Side-chain requirements of a minibinder against a bacterial putative N-acetylmannosaminyltransferase

The target, a putative N-acetylmannosaminyltransferase, had the sequence: MNDRRINVLGVGISVLTLDTAIDAINEAIAAGRQGYVTVTGVHGISECQRDPELKRIHNASLLSTPDGMPLTWLGRLQGLGPAEMDRVYGPDLMLRIFAAGQKTADHPKGLKHYLMGGGEGVAEILRGKLLTRFPNAEIVGIQTPPFRPLTTEEEFEFVAELNRLRPDCLWVGLSTPKQERFMADLLSRYGAESTGPLKLPAPLVMFGVGAAFDFHAGLVPQAPRWIQRAGMEWGYRLAKEPRRLWRRYLTNNPLFLARIAMQLSGLKKYELHELPASKVQS

The starting design, a 66-residue minibinder, was: MSLKEKLRKKVKKFFGKEFEKLIKKWEKILEEADDLDDEEFLRKQFNIWGQFFSLSFEYFFILSLL

Structure prediction before any mutation:
Amino acid sequence: MNDRRINVLGVGISVLTLDTAIDAINEAIAAGRQGYVTVTGVHGISECQRDPELKRIHNASLLSTPDGMPLTWLGRLQGLGPAEMDRVYGPDLMLRIFAAGQKTADHPKGLKHYLMGGGEGVAEILRGKLLTRFPNAEIVGIQTPPFRPLTTEEEFEFVAELNRLRPDCLWVGLSTPKQERFMADLLSRYGAESTGPLKLPAPLVMFGVGAAFDFHAGLVPQAPRWIQRAGMEWGYRLAKEPRRLWRRYLTNNPLFLARIAMQLSGLKKYELHELPASKVQS
Amino acid sequence: MSLKEKLRKKVKKFFGKEFEKLIKKWEKILEEADDLDDEEFLRKQFNIWGQFFSLSFEYFFILSLL
Repeated sequence: MNDRRINVLGVGISVLTLDTAIDAINEAIAAGRQGYVTVTGVHGISECQRDPELKRIHNASLLSTPDGMPLTWLGRLQGLGPAEMDRVYGPDLMLRIFAAGQKTADHPKGLKHYLMGGGEGVAEILRGKLLTRFPNAEIVGIQTPPFRPLTTEEEFEFVAELNRLRPDCLWVGLSTPKQERFMADLLSRYGAESTGPLKLPAPLVMFGVGAAFDFHAGLVPQAPRWIQRAGMEWGYRLAKEPRRLWRRYLTNNPLFLARIAMQLSGLKKYELHELPASKVQS
Repeated sequence: MSLKEKLRKKVKKFFGKEFEKLIKKWEKILEEADDLDDEEFLRKQFNIWGQFFSLSFEYFFILSLL
């Protein structure tokens, strides 16, 4: 699997389009791989600047997809056109993987999905809407986890359930950074390379998709496409939830731009210590 | 290395350090955001943006002289 990345503040962002991301994911599943995909945007990269472990988690992913248009614009500054790098928005990725993974005459063995996340009742609504939209998709399980970390016993039960149901894709609908930590911890504790006897099934590709659960369940409207393409989705979201988001956006967005300006001007060097040099776009 | 290149490197190193100090102050405001009332939060935001633009102007101005 080709996993070329650009360096954005020490976070390796995969050079992908939606189509090439789907191809890479299908290839990983066919190869029997275990891993996770981070849908990495400005918020996630900003969190990485304050949390070195989170940065390592993003850089150890199978893919760190460019979740926002600003990341694709940074790719253009490095000579990557839209055919090479374009936005891979988590909600769109989810729908495209579900669509491509349906059983067909040419592909009678489709992908199996597990949904973990959302608030009470959300995963059930989402399952219904996904199966209505993709009648030949297979969702083998759902879970609404508690608003706390799982206990060790709950984790064991979850891994045992994954082994019984054997999904190819695990969709994690928590928030950043909880979902990224959850996926990385699960892989570390129960992956093929782990030291314990209980193992995750293979293949297993996990996806941290955040608000996609609420969007596709129909509970939260998405920004119009022209706002998304203009890179103004943050402004749309702020207008919808001003009391919750205004402090975050007034600090995080200018701070991100300031850090990017320092990187681009050479005033500060950000290194990708967790990736081989051969995977880094120069 | 020419004297001009040496001066540009020294200017960049100096401003790199000053920008890093400012970034750390900015991060501190984010960490404290929930503990501040709206007026103090906005005051700190306005001040930090002003410092960033002022420092940026100084950097570009000095660099343009070299």

The site comprised target Arg50, a largely helical stretch from Trp246 to Ser265, and the loop residues Leu267 and Lys268. Two binder helices lay against its hydrophobic and basic side chains. All structures and binding effects here were computed, and experiments might show otherwise.

The first mutant, W26Q/F41Q/W49L, ranked far worse than the starting design. Binder Trp26 had rested on target Pro254, Leu255 and Ala258, Phe41 on Trp246, Arg247 and Leu250, and Trp49 on Leu250 and Pro254. The mutant could not be placed reliably, probably because so much aromatic surface had been removed at once.

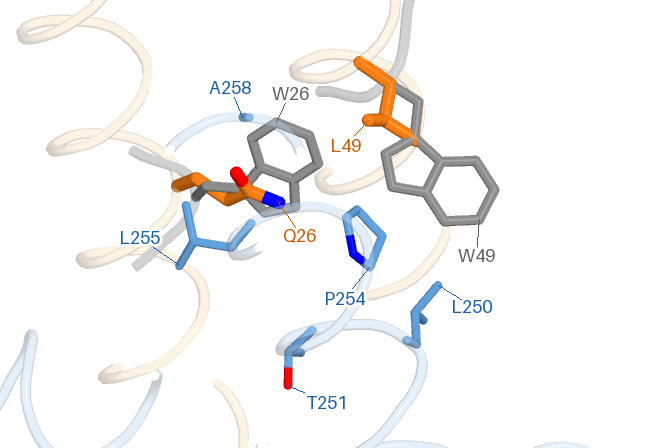
W26Q and W49L near target Leu250, Pro254, Leu255 and Ala258, with old side chains gray, new ones orange and target residues blue. Only one of the repeated predictions is pictured each time, with dashes for its possible hydrogen bonds; the discussion ignores those that don't recur across predictions.

Predicted affinity fell with E27F/L36D/W49F. The substitutions removed the acid through which binder Glu27 paired with target Arg259, added a charge at loop residue 36, whose backbone bonded to Arg247, and shrank the ring at 49. With no dependable pose, their effects could not be separated.

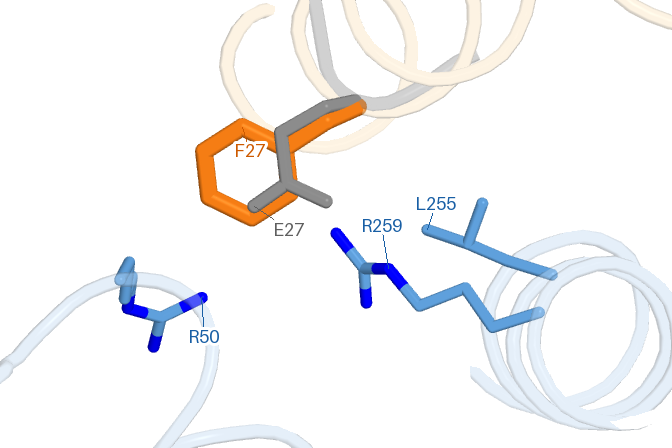
E27F beside target Arg50, Leu255 and Arg259.

A33M improved predicted binding and became the incumbent, the best design so far. Binder Ala33, in the first helix, had offered only a backbone hydrogen bond to target Arg247. Methionine kept it and also lay against Arg247 and Arg248, while Glu27 lost contact with Arg50. The gain plausibly came from a flexible, nonpolar side chain covering the arginines' aliphatic stems.

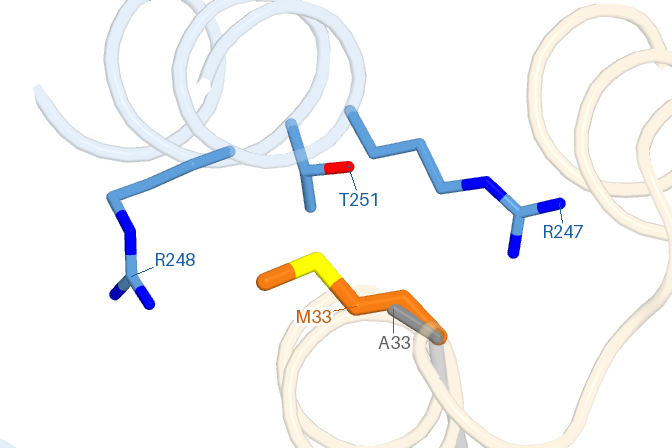
A33M with target Arg247, Arg248 and Thr251.

F41Q alone ranked worse than this incumbent. Where the phenyl ring on the binder's second helix had fitted against target Trp246, Arg247 and Leu250, glutamine only grazed Trp246, Arg247 and Thr251. A polar amide was apparently a poor replacement for a broad hydrophobic face.

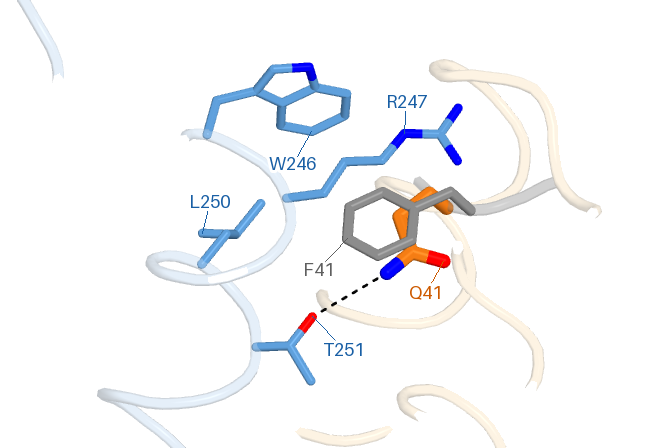
F41Q among target Trp246, Arg247, Leu250 and Thr251.

With E20L/I29V/Y59W, predicted binding was reduced. Binder Leu20 reached target Met262 and still touched Lys268, but could not form the salt bridge that Glu20 had made with that lysine. Val29 remained marginal to Thr251, and Trp59 met Leu267 as tyrosine had. The lost charge pair was the likeliest cause, although it was not tested alone.

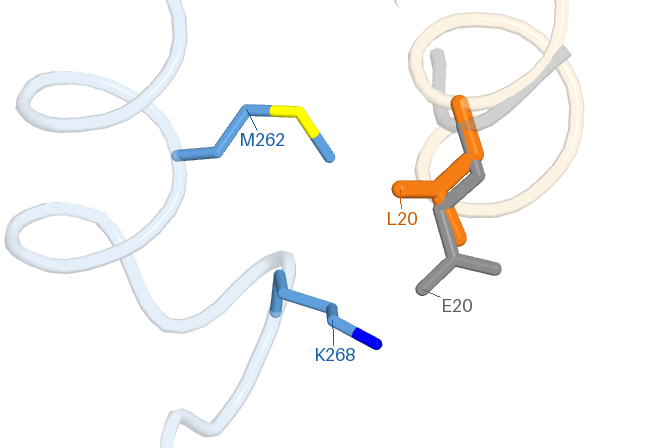
E20L next to target Met262 and Lys268.

K12Q/G16Y/D38M also lowered predicted affinity. Binder Tyr16 added packing against target Met262 and Lys268, but Gln12 lacked the hydrogen bond from Lys12 to the Ser265 backbone. Met38 gave up the salt bridge between Asp38 and Arg247, and both it and Leu42 lost their hold on Trp246. Together these losses seemed to outweigh the added ring.

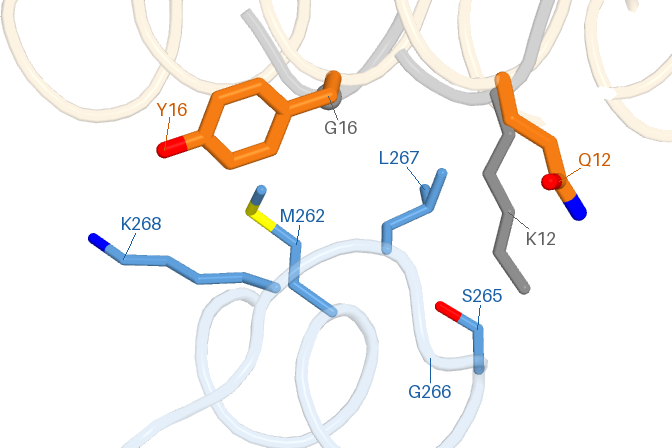
G16Y and K12Q near target Met262, Ser265, Leu267 and Lys268.

I23M left predicted binding essentially unchanged and was not retained. Methionine preserved the contacts of binder Ile23 with target Leu255, Arg259 and Met262 and added Ala258. Elsewhere, Glu27 gained a salt bridge to Arg50, while Leu30 slipped off that arginine and Lys12 off Leu267. Either hydrophobic residue appeared to serve at 23.

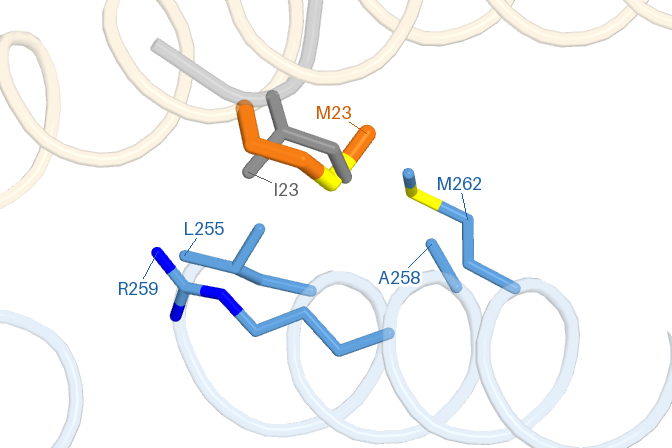
I23M against target Leu255, Ala258, Arg259 and Met262.

E27K/L30V/F41V ranked far worse, and no reliable complex emerged. Lysine put a positive charge at the binder position that had paired with target Arg259. The valines shortened side chains that had reached Arg50 and Thr251 from position 30, and Trp246, Arg247 and Leu250 from position 41. Both repulsion and lost packing may have contributed.

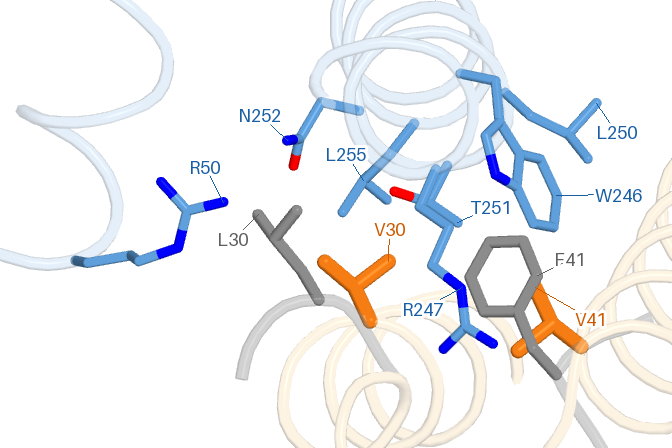
L30V and F41V with target Arg50, Trp246, Arg247, Leu250 and Thr251.

The single substitution L42D caused a large fall in predicted affinity. Binder Leu42 had leaned only on target Trp246, yet the mutant had no trustworthy pose. A carboxylate is costly to bury against an indole, and aspartate might also have destabilized the binder's second helix.

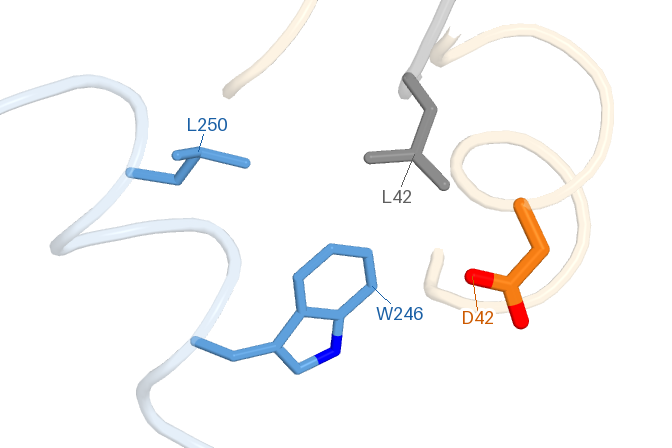
L42D laid onto the earlier design's pose, beside target Trp246 and Leu250.

Predicted binding was greatly reduced by G16R/I23S/E27T. Binder Arg16 touched target Leu267, and Ser23 and Thr27 each formed a hydrogen bond with Arg259. However, the hydrophobic packing at 23, the salt bridge at 27 and the bond from Lys12 to Ser265 all disappeared. Small hydroxyl side chains presumably could not compensate.

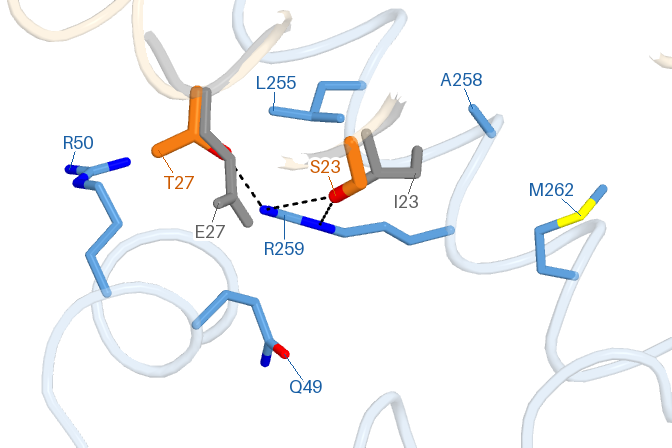
E27T and I23S near target Arg50, Leu255, Arg259 and Met262.

Q45K ranked worse. Binder Gln45 had touched target Leu250 and formed a hydrogen bond with Thr251, whereas lysine merely lay against Thr251. Although Trp26 and Trp49 gained contacts nearby, a positive charge may have been unwelcome beside Leu250 on an already basic surface.

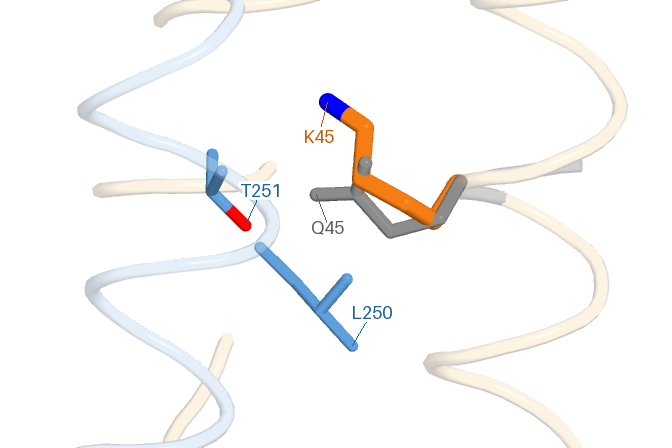
Q45K beside target Leu250 and Thr251.

Predicted affinity rose with W26Y/L30R/W49F, which joined A33M in the new incumbent. Binder Tyr26 kept target Pro254 and Leu255, exchanged Ala258 for Thr251, and formed a hydrogen bond with the Leu250 backbone. Phe49 covered Leu250 and Pro254. Arg30 extended across Arg50, Thr251 and Leu255, bringing like charges close, but Glu27 now also bridged to Arg50 and may have offset the repulsion. Gln45 lost its bond to Thr251. No substitution could be credited individually, although W49F, present in an earlier poorer mutant, was evidently tolerable here.

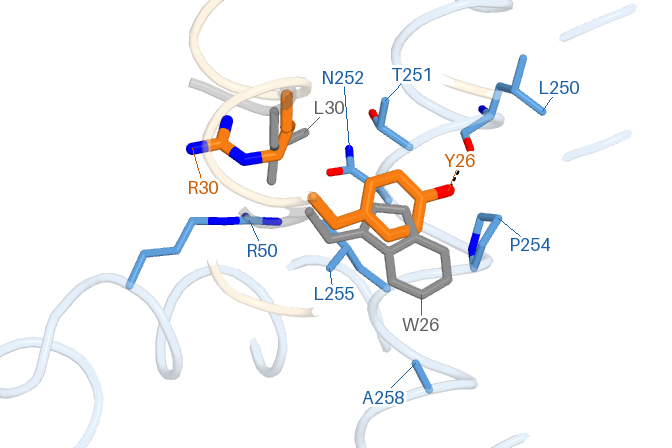
W26Y and L30R with target Arg50, Leu250, Thr251, Pro254 and Leu255.

Q45I improved predicted binding further and was carried forward. Binder Gln45 had still rested on target Leu250, whereas isoleucine only brushed Leu250 and Thr251. Phe49 also left Leu250, while Glu27 packed against Arg259 again. These contacts did not explain the gain. One possibility, consistent with the lysine result, was that a nonpolar residue suited this spot better than an amide with no hydrogen bond to the target.

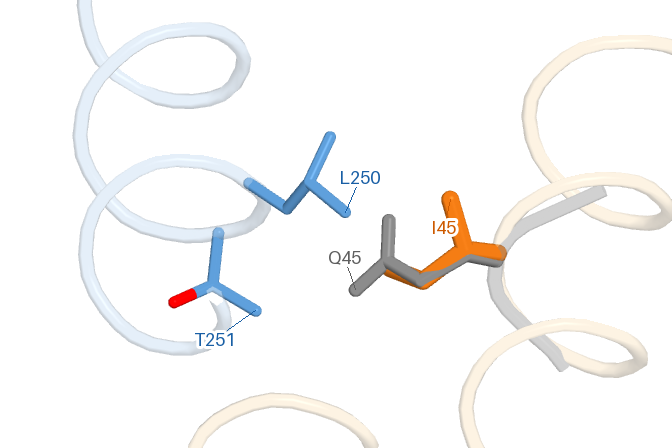
Q45I beside target Leu250 and Thr251.

F19A/R30M/L36D ranked far worse than the updated incumbent. Binder Ala19 kept target Met262 but no longer reached Leu267, and Met30 retained only Thr251. Asp36 preserved the backbone bond to Arg247, while Glu27 lost its salt bridge to Arg50. Relieving the like-charge contact at 30 thus did not make up for the accompanying changes.

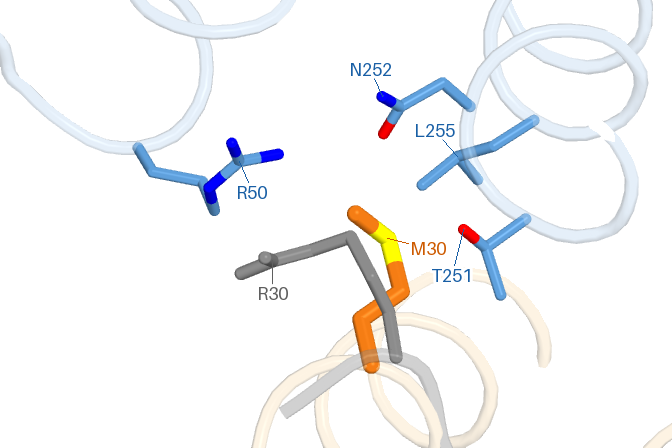
R30M near target Arg50, Thr251, Asn252 and Leu255.

F41N sharply reduced predicted binding. Binder Phe41 had by then been in contact with target Trp246, Arg247, Leu250 and Thr251, and the asparagine mutant could not be positioned with confidence. As with glutamine, the result suggested that this patch needed a large hydrophobic side chain.

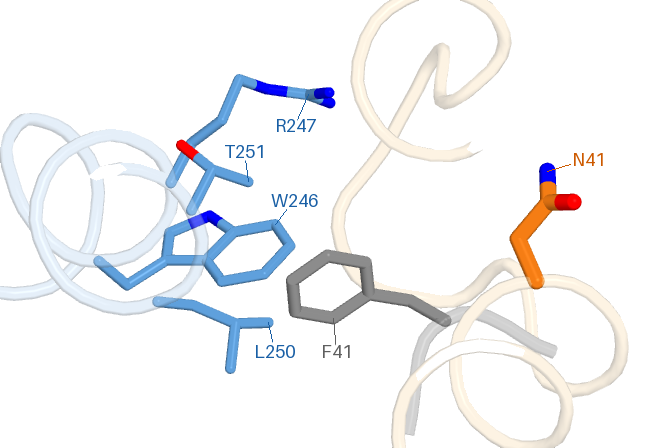
F41N among target Trp246, Arg247, Leu250 and Thr251.

With E27M, predicted affinity fell steeply. Binder Glu27 had formed salt bridges with target Arg50 and Arg259. Methionine still touched Arg50 and Leu255 but supplied no charge, and Arg30 withdrew from both, forming a hydrogen bond with Asn252 instead. This implicated the carboxylate, in agreement with every other mutant that had replaced it.

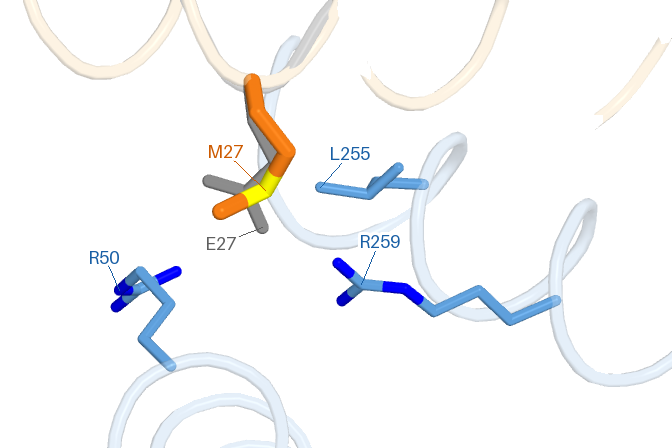
E27M with target Arg50, Leu255 and Arg259.

The best design overall carried W26Y/L30R/A33M/Q45I/W49F, ranked far better than the start and had a confidently predicted interface. Its sequence was: MSLKEKLRKKVKKFFGKEFEKLIKKYEKIREEMDDLDDEEFLRKIFNIFGQFFSLSFEYFFILSLL

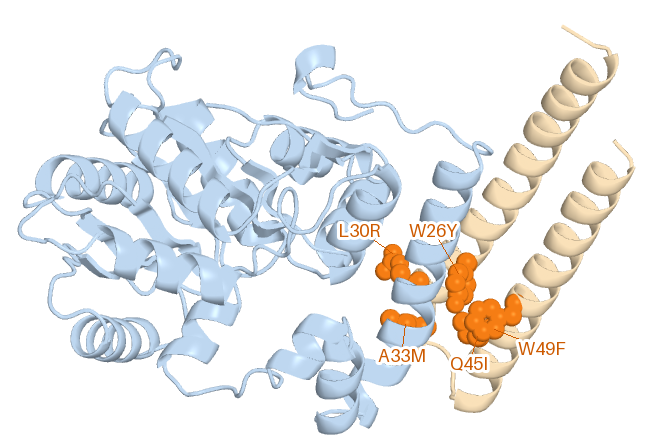
The final complex, with the target pale blue, the binder pale orange and side chains that differ from the start as orange spheres.

The predictions favored a binder that covered the target's hydrophobic surface and met its basic residues with acids. Single substitutions most clearly supported Phe41 and Leu42 against target Trp246, Glu27 between Arg50 and Arg259, methionine at 33 along Arg247 and Arg248, and isoleucine at 45, while position 23 accepted isoleucine or methionine. Tyr26, Arg30 and Phe49 were favored as a group around target Leu250 to Leu255. Combined substitutions gave weaker support for keeping binder Lys12 near target Ser265, Phe19 on Met262 and Leu267, Glu20 opposite Lys268, and Asp38 opposite Arg247. The changes to avoid were polar residues at 41, aspartate at 42, lysine at 45 and loss of the acid at 27.